The surface that the binder covers consists of a helix near the target's N-terminus, the glycine-rich loop that follows it, and a second loop from much later in the chain. The target is a minor capsid protein from Lactobacillaceae, possibly just one domain of it, and the binder is an antibody Fv. None of these binders has been made or assayed, and all structures and binding effects are predictions.

Target sequence: MDLDVQLCNFIRGLGGDAANCGLGFVPANGQLSLQMDPGSKATQTYFNGNQDMAMNFELSLNSDSYKTARDTLNPIADALTNLEELNSADGSFDFDHIEIAGMPFNQLIDNIGNVYWITNFIAYVTKNN

Starting antibody: VH: EVKLVESGGGLVKPGGSLKLSCAASGFTISKYVMSWVRQTPEKRLEWVVSIYLKGSTSYLDSVKGRFTVSRDNARNILYLQMTSLRSEDTAMYFCARVGGPRTGNFTGMDVWGAGTSVTVSS VL: DVLMTQTPLSLPVSLGDQASISCRSSQTLQLSPGNNLLDWFLQKPGQSPKLLIYKASNRASGVPDRFSGSGSGTDFTLKISRVEAEDLGVYYCFQTRSVPWTFGGGTKLEIK

Computed backbone of the complex, before any changes:
Amino acid sequence: MDLDVQLCNFIRGLGGDAANCGLGFVPANGQLSLQMDPGSKATQTYFNGNQDMAMNFELSLNSDSYKTARDTLNPIADALTNLEELNSADGSFDFDHIEIAGMPFNQLIDNIGNVYWITNFIAYVTKNN
Amino acid sequence: EVKLVESGGGLVKPGGSLKLSCAASGFTISKYVMSWVRQTPEKRLEWVVSIYLKGSTSYLDSVKGRFTVSRDNARNILYLQMTSLRSEDTAMYFCARVGGPRTGNFTGMDVWGAGTSVTVSS
Amino acid sequence: DVLMTQTPLSLPVSLGDQASISCRSSQTLQLSPGNNLLDWFLQKPGQSPKLLIYKASNRASGVPDRFSGSGSGTDFTLKISRVEAEDLGVYYCFQTRSVPWTFGGGTKLEIK
């Protein structure tokens, strides 16, 4: 299922600070990355074997600047919330919508002092076969 | 027919200004990432700037603060305002459409104009 | 910035030959497995560049199947199985993985 690739492409397609968004790694200083989290679950299964899925994602920015985090993550969160159509390249999913639970982003600091700003969201899709 | 036509090039002295235009037909420019790409006399291609669907922009560092991309969606025209021009800005300037409009799933710069020539010389 | 190095700079061929052009990037162009943000263009004399290949291996609309792209990460190849006169010109690789977007220096395909 290419949902993570298509979401990353959508984010990169916003331009500006989002244009360099990567996929599937912990970002280094100044980088933005999208990751799919464990805990995705089926909410319904149909006779043809298709499944409605709630897919958990994390968008993370490595920066020591709150202003950079706000100016980068808030526009992306707004765009994701308003996203109505997202096409799979291989037909593996049909997109429904995105929900952002709670605050648009929060701060996390690791053991060596890296500052991360994190947006968690859920993508609701139908997985085909 | 999908088409891009650049205009507004010419000869200008260092420190001068020019405004390039790119008229699009057969598609709506606000539904695509649009770019300016230049080709130097040595035939080196250089991406200059892109404007994204909602108006955000990315610039080549050497033109930041001197060049401004804009568009008139009602007239379907892309612009490049160039100021403080230098000899190194001498090039053929192309406008290009980036394929893959709505989702950012880019399929390459699939439509190019024929270009407009800019010469910066004393 | 991502540096794009093309080899050779000039590639003399006879019509009907196979041709192979290399592009190497200073940083990975891979977004995900099998998804590399590397494009190829052909510029014929007196013309604007024309898209041949996008995402390393996908032929653009109208591009003959004698053109094929391959590679991943930092090393990419464009192959022409049987060179025709209309294939002569300068080939450029181009990356969109990172801003600024950057072109290779070009490879001139010309008759021996």
């Amino acid at each position: 299922m290419d949902l993570d690739v298509q979401l990353c492409n959508f984010i990169r397609g916003l331009g500006g600070d989002a244009a360099n968004c990567g996929l599937g790694f912990v970002p280094a200083n100044g980088q933005l990355s999208l990751q799919m989290d464990p805990g995705s679950k089926a909410t319904q299964t149909y006779f043809n074997g298709n499944q409605d899925m709630a897919m958990n994602f994390e968008l993370s920015l490595n920066s020591d600047s709150y202003k950079t985090a706000r100016d980068t993550l808030n526009p992306i969160a707004d765009a994701l919330t308003n996203l109505e159509e997202l096409n799979s390249a291989d037909g593996s999913f049909d997109f429904d919508h995105i929900e952002i639970a709670g605050m648009p982003f929060n701060q996390l600091i690791d053991n060596i002092g890296n500052v991360y700003w994190i947006t968690n969201f859920i993508a609701y899709v139908t997985k085909n076969n | 027919e999908v088409k891009l036509v650049e205009s507004g090039g010419g000869l200008v002295k260092p420190g001068g200004s020019l405004k390039l235009s790119c008229a699009a037909s057969g598609f709506t420019i606000s539904k695509y990432v649009m770019s300016w790409v230049r080709q130097t006399p040595e035939k080196r291609l250089e991406w200059v700037v892109s404007i994204y669907l909602k108006g955000s922009t990315s610039y080549l560092d050497s033109v930041k603060g001197r060049f401004t991309v804009s568009r008139d969606n009602a007239r379907n025209i892309l612009y490049l305002q160039m100021t403080s021009l230098r000899s190194e800005d001498t090039a053929m300037y192309f406008c290009a459409r980036v394929g893959g409009p709505r989702t950012g799933n880019f399929t390459g710069m699939d439509v190019w104009g024929a270009g407009t020539s800019v010469t910066v010389s004393s | 910035d991502v540096l794009m190095t093309q080899t050779p700079l000039s590639l003399p061929v006879s019509l009907g030959d196979q041709a192979s052009i290399s592009c190497r990037s200073s940083q990975t162009l891979q977004l995900s497995p099998g998804n590399n943000l590397l494009d190829w263009f052909l510029q014929k004399p007196g013309q604007s560049p024309k898209l041949l290949i996008y995402k390393a291996s996908n032929r653009a609309s109208g591009v003959p199947d004698r053109f094929s792209g391959s590679g991943s990460g930092t090393d990419f190849t464009l192959k022409i199985s049987r060179v025709e006169a209309e294939d002569l010109g300068v080939y450029y690789c181009f990356q969109t993985r990172s801003v600024p977007w950057t072109f290779g220096g070009g490879t001139k395909l010309e008759i021996k």

Numbering runs sequentially along each chain. At the outset, heavy-chain Tyr52 lies across target Gly13, Leu14 and Gly15, and heavy-chain Ser56 hydrogen-bonds to the Leu14 backbone. Heavy-chain Arg102 forms a salt bridge with target Glu85, while heavy-chain Thr103 meets Phe10 and Leu86. The light chain engages target Cys8, Arg12 and Asn20. Each variant is built from and compared with the reference, the best design so far.

The first variant combines light-chain L31F and S98A, and its predicted affinity for the target falls sharply. In the reference, light-chain Leu31 rests against target Cys8 and Arg12, whereas Ser98 only grazes Asn20. The variant has no reliable modelled pose, so its contacts cannot be read. A rigid ring may fit poorly where leucine sits, although the two mutations cannot be separated.

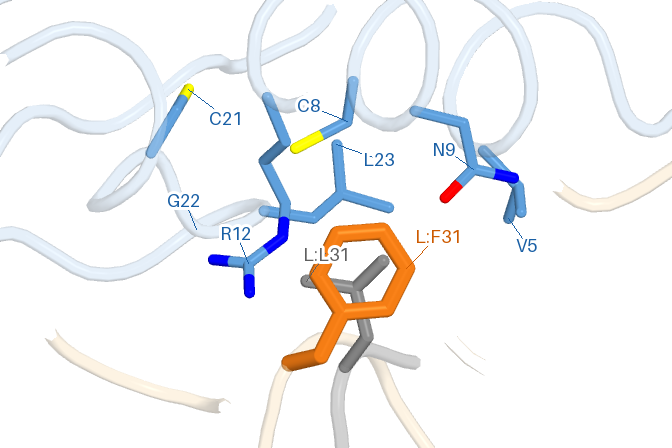
Light-chain L31F near target Cys8, Arg12 and Leu23, with the old side chain in gray, the new one in orange and target residues in blue. Dashes in these pictures mark polar contacts in a single prediction; the description keeps to bonds found in a majority of the models.

Heavy-chain Y52R and S56Q, with light-chain L37F, push predicted binding far downward. Heavy-chain Tyr52 and Ser56 both hold the end of the target helix, while light-chain Leu37 scarcely reaches Arg12. No dependable pose emerges. Glycines leave the target backbone exposed, and a flat ring plausibly covers it better than a flexible, charged arginine.

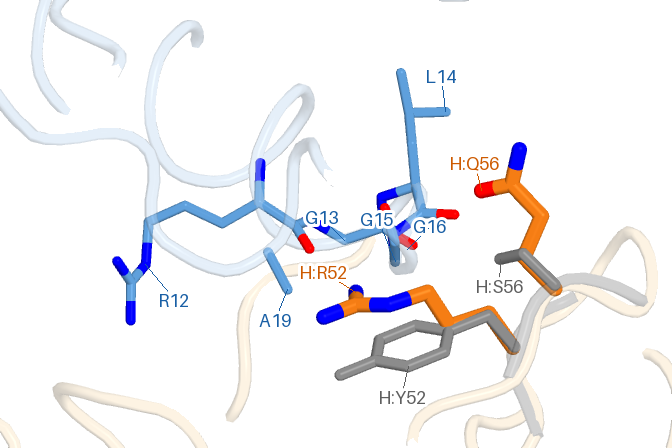
Heavy-chain Y52R and S56Q, overlaid on the reference pose, beside target Gly13, Leu14 and Gly15.

Heavy-chain Y52S and T57Y, with light-chain V99L, greatly weaken computed affinity. Heavy-chain Thr57 only brushes target Gly16, and light-chain Val99 bonds to Asn20 through its backbone. The variant cannot be placed with confidence. Serine is too small to replace the packing of heavy-chain Tyr52, though either enlarged side chain could also interfere.

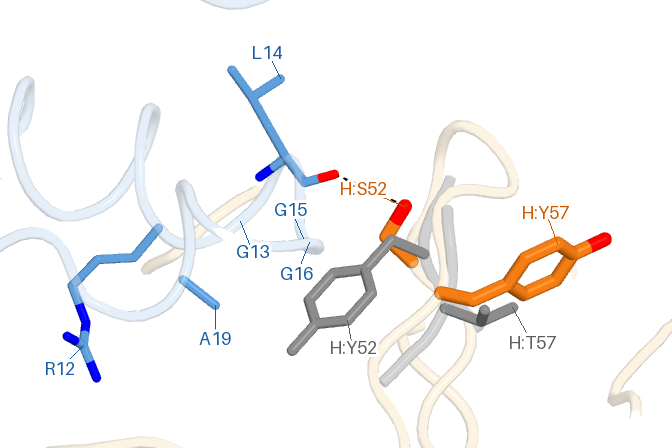
Heavy-chain Y52S and T57Y near target Gly13, Leu14, Gly15 and Gly16.

Heavy-chain L53Y and S56D are predicted to make the antibody bind better. Leu53 has no consistent contact, but Tyr53 packs against target Gly13 and forms a backbone-to-backbone hydrogen bond with it. Asp56 gives up the serine's bond to target Leu14 and lies against Gly15. Light-chain Leu31 and Ser32 also gain contact with target Leu23. Fuller coverage of the exposed backbone probably outweighs the lost bond, and both mutations enter the reference.

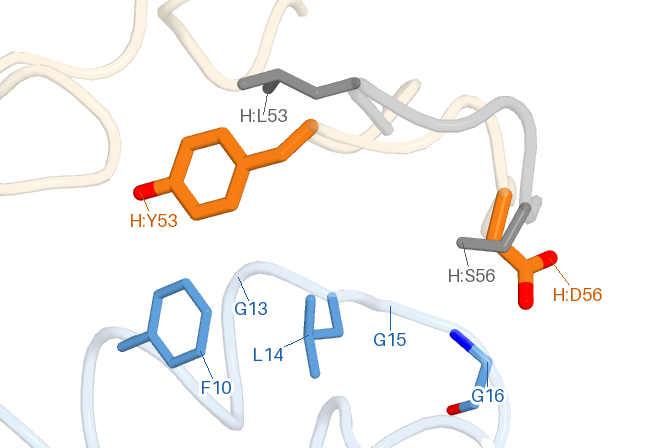
Heavy-chain S56D and L53Y beside target Gly13, Leu14 and Gly15.

The light-chain S32L and R97Q variant has a much lower expected affinity. Light-chain Ser32 touches target Leu23, while Arg97 bonds to Arg12 through its own backbone and also reaches the backbone of Asn20. Because the two arginines lie close together, removing one charge might seem helpful, yet the model finds no convincing pose. Glutamine may lose a useful interaction, or leucine may crowd Leu23.

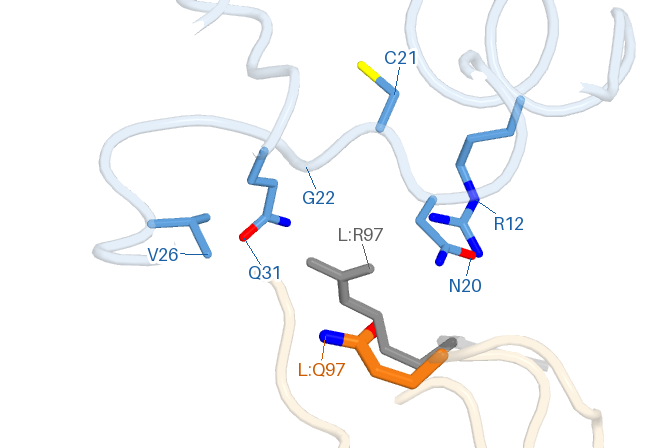
Light-chain R97Q, overlaid on the reference pose, near target Arg12 and Asn20.

Heavy-chain Y52L and N105A drive modelled binding steeply down. They replace the ring over target Gly13 to Gly15 and shorten a side chain that rests on Ala89, leaving the pose uncertain. Leucine is hydrophobic but not flat, so shape may matter at heavy-chain position 52, although the alanine could share the blame.

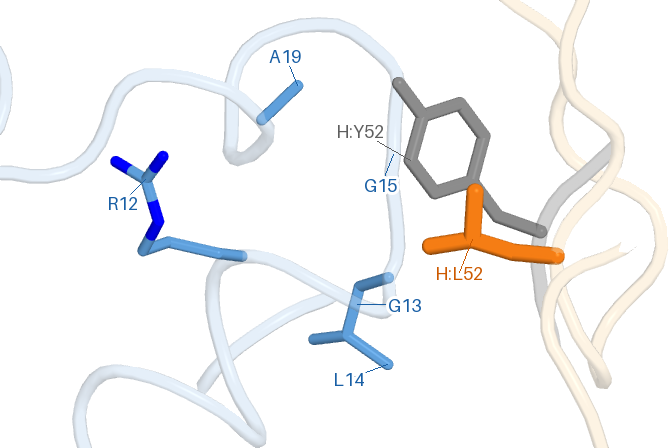
Heavy-chain Y52L, overlaid on the reference pose, by target Gly13, Leu14 and Gly15.

Heavy-chain V33I, K54Y and N105D improve predicted affinity. Ile33, like the valine, makes only glancing contact with target Gly13. Where Lys54 hardly reaches target Leu14 and Ala79, Tyr54 packs against Phe10 and Leu14. Asp105 keeps the contact with target Ala89 and adds packing and a hydrogen bond with Gln6, and heavy-chain Arg102 now touches Phe10. An aromatic ring suits the hydrophobic pair, and a carboxylate is a good partner for a glutamine amide, so both may contribute. All three mutations are carried forward.

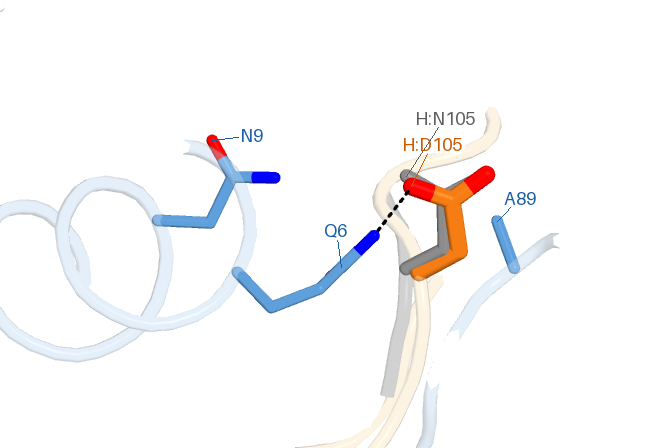
Heavy-chain N105D among target Gln6, Asn9 and Ala89.

Heavy-chain I33S and D56Y, with light-chain R97Q, are expected to make the antibody bind far worse. They alter a marginal contact with target Gly13, the packing on Gly15 and the residue beside Arg12, respectively, and no trustworthy pose results. R97Q has now appeared in two poor variants, which casts suspicion on it without isolating it.

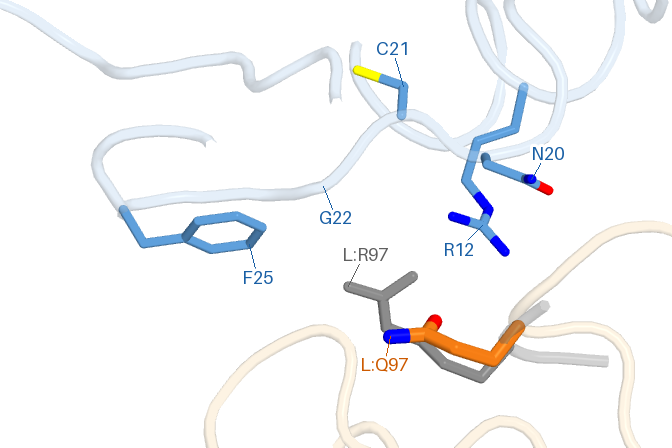
Light-chain R97Q near target Arg12, Asn20 and Cys21.

With heavy-chain T103F and light-chain V99T, predicted affinity increases. In the current reference, heavy-chain Thr103 rests on target Glu85 and makes backbone hydrogen bonds with Asn87. Phe103 keeps the Glu85 contact and the bond between backbones, and extends to Phe10 and Leu83. Light-chain Thr99 retains the backbone bond to target Asn20 and adds packing and a second hydrogen bond. Heavy-chain Asp105 gains a bond to Asn9, while Arg102 loses touch with Phe10. The likely benefits are a ring against hydrophobic residues and a hydroxyl beside an amide, on a side chain about the size of valine. This variant becomes the reference.

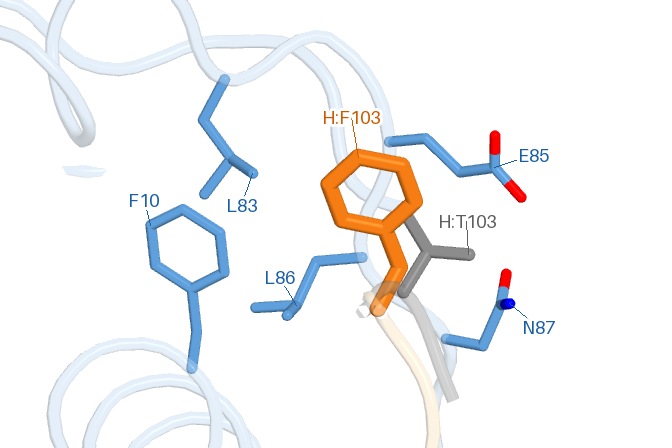
Heavy-chain T103F beside target Phe10, Leu83, Glu85 and Asn87.

Heavy-chain F103T and F106G send computed binding sharply downward. The first removes the ring from target Phe10 and Leu83, and the second removes a side chain that only skims Asn9. Earlier designs with Thr103 have a defined pose, but this one does not. Its few target contacts do not explain why heavy-chain Phe106 would matter, so it may instead support the loop's shape.

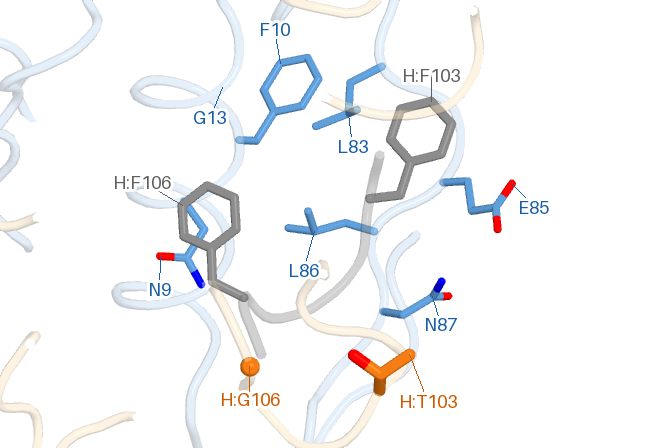
Heavy-chain F103T and F106G, overlaid on the reference pose, near target Asn9, Phe10 and Leu83.

Heavy-chain Y54G and F103S, with light-chain P100L, severely weaken predicted affinity. Heavy-chain Gly54 makes no lasting contact, and Ser103 trades the packing on target Phe10, Leu83 and Glu85, and the bond with Asn87, for a backbone bond to Gln6. Light-chain position 100 has no stable contact with either side chain. The antibody shifts, and heavy-chain Asp105 loses its hold on Gln6 and Asn9. Removing both rings from Phe10 probably unseats the neighboring polar contacts as well.

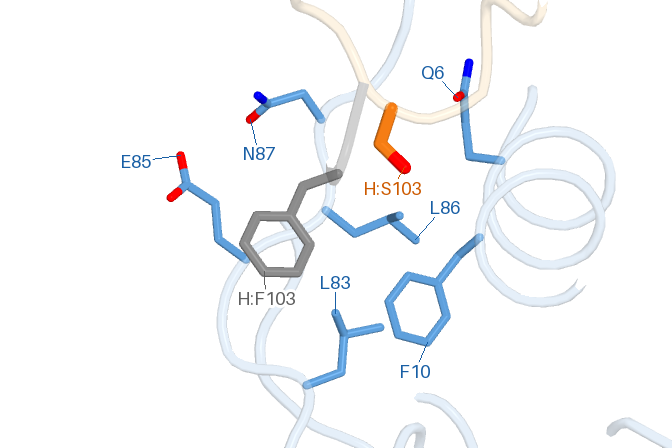
Heavy-chain F103S near target Gln6, Phe10, Leu83 and Asn87.

Heavy-chain Y53R, with light-chain L31I and T99F, makes the antibody bind much worse in the model. These mutations remove the ring on target Gly13, reshape the leucine that now contacts Cys8, Gly22 and Leu23, and take the hydroxyl away from Asn20. With three contact sites changed and no credible pose, the cause cannot be assigned.

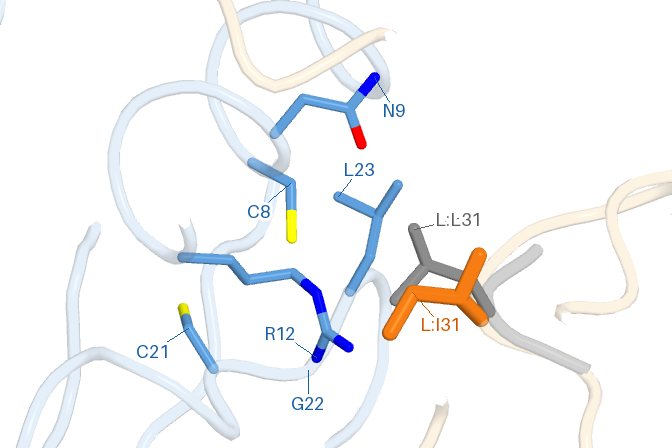
Light-chain L31I, overlaid on the reference pose, by target Cys8, Gly22 and Leu23.

The variant carrying heavy-chain Y52R and light-chain T96D and R97G shows a large drop in predicted affinity. Heavy-chain Tyr52 by now also covers target Ala19, and both light-chain residues bond to Arg12 through their backbones. Placing an acid near Arg12 and removing a like charge looks favorable, but the pose is unresolved. The mutations may distort the backbone that makes those bonds, or losing the tyrosine may be enough.

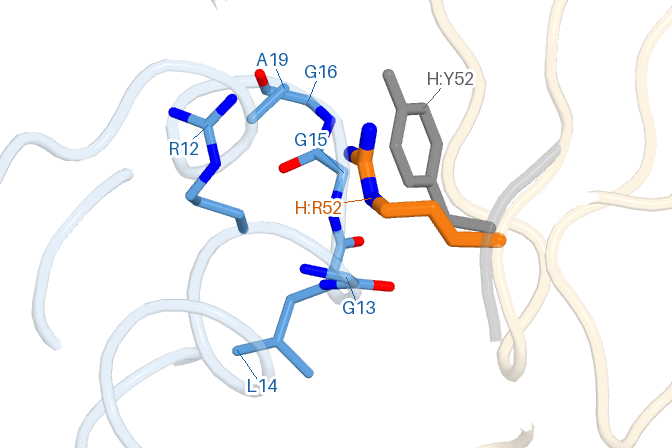
Heavy-chain Y52R, overlaid on the reference pose, near target Gly13, Leu14, Gly15 and Ala19.

Heavy-chain Y54R and F106P lower expected binding drastically, and no secure pose is found. Arginine brings a charge to target Phe10 and Leu14, where the earlier lysine makes little contact. Proline replaces the phenylalanine at the fringe of target Asn9 and restricts the loop backbone. Either could account for the loss.

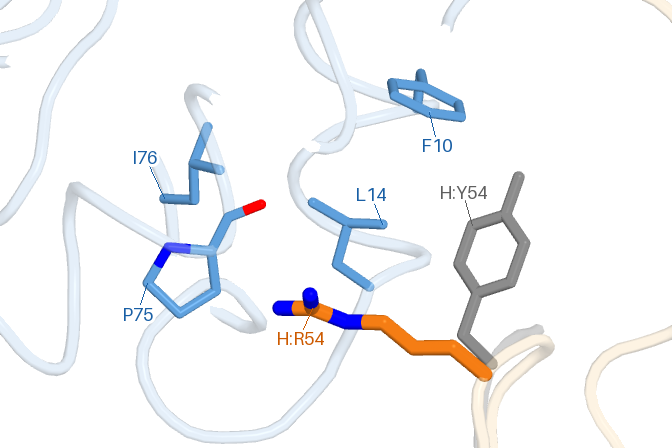
Heavy-chain Y54R, overlaid on the reference pose, beside target Phe10 and Leu14.

The best design overall carries heavy-chain V33I, L53Y, K54Y, S56D, T103F and N105D with light-chain V99T. Its interface is modelled with confidence, and it is predicted to bind far better than the starting antibody.

Final antibody: VH: EVKLVESGGGLVKPGGSLKLSCAASGFTISKYIMSWVRQTPEKRLEWVVSIYYYGDTSYLDSVKGRFTVSRDNARNILYLQMTSLRSEDTAMYFCARVGGPRFGDFTGMDVWGAGTSVTVSS VL: DVLMTQTPLSLPVSLGDQASISCRSSQTLQLSPGNNLLDWFLQKPGQSPKLLIYKASNRASGVPDRFSGSGSGTDFTLKISRVEAEDLGVYYCFQTRSTPWTFGGGTKLEIK

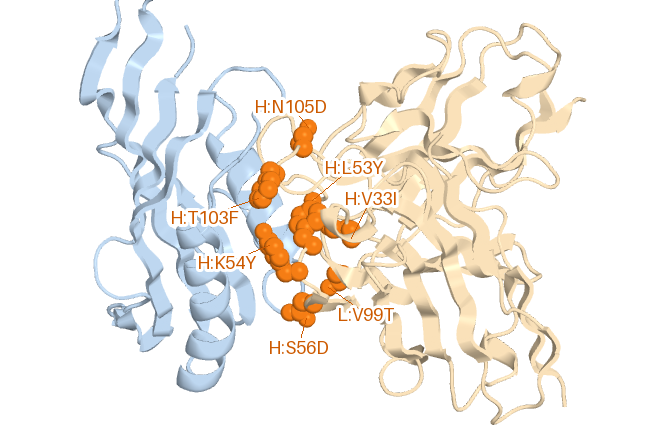
The whole final complex, with the target in pale blue, the binder in pale orange and side chains that differ from the start as orange spheres.

For this target, the predictions favor aromatic coverage of the helix and its glycine-rich end. Heavy-chain Tyr52 and Tyr53 cover target Gly13, with Tyr52 extending to Leu14, Gly15 and Ala19, while heavy-chain Tyr54 and Phe103 share Phe10 and reach Leu14 and Leu83, respectively. Short polar side chains suit the target's amides: heavy-chain Asp105 for Gln6 and Asn9, and light-chain Thr99 for Asn20. Around these, the favored design keeps heavy-chain Asp56 on Gly15, light-chain Leu31 and Ser32 against Leu23, and the backbones of light-chain Thr96 and Arg97 bonded to Arg12.

The predictions argue against replacing those rings with small, aliphatic or positively charged residues, putting glycine or proline at heavy-chain position 106, or removing light-chain Arg97 merely because it lies near another arginine. Since every variant combines mutations, these preferences are better supported as a set than at any single position.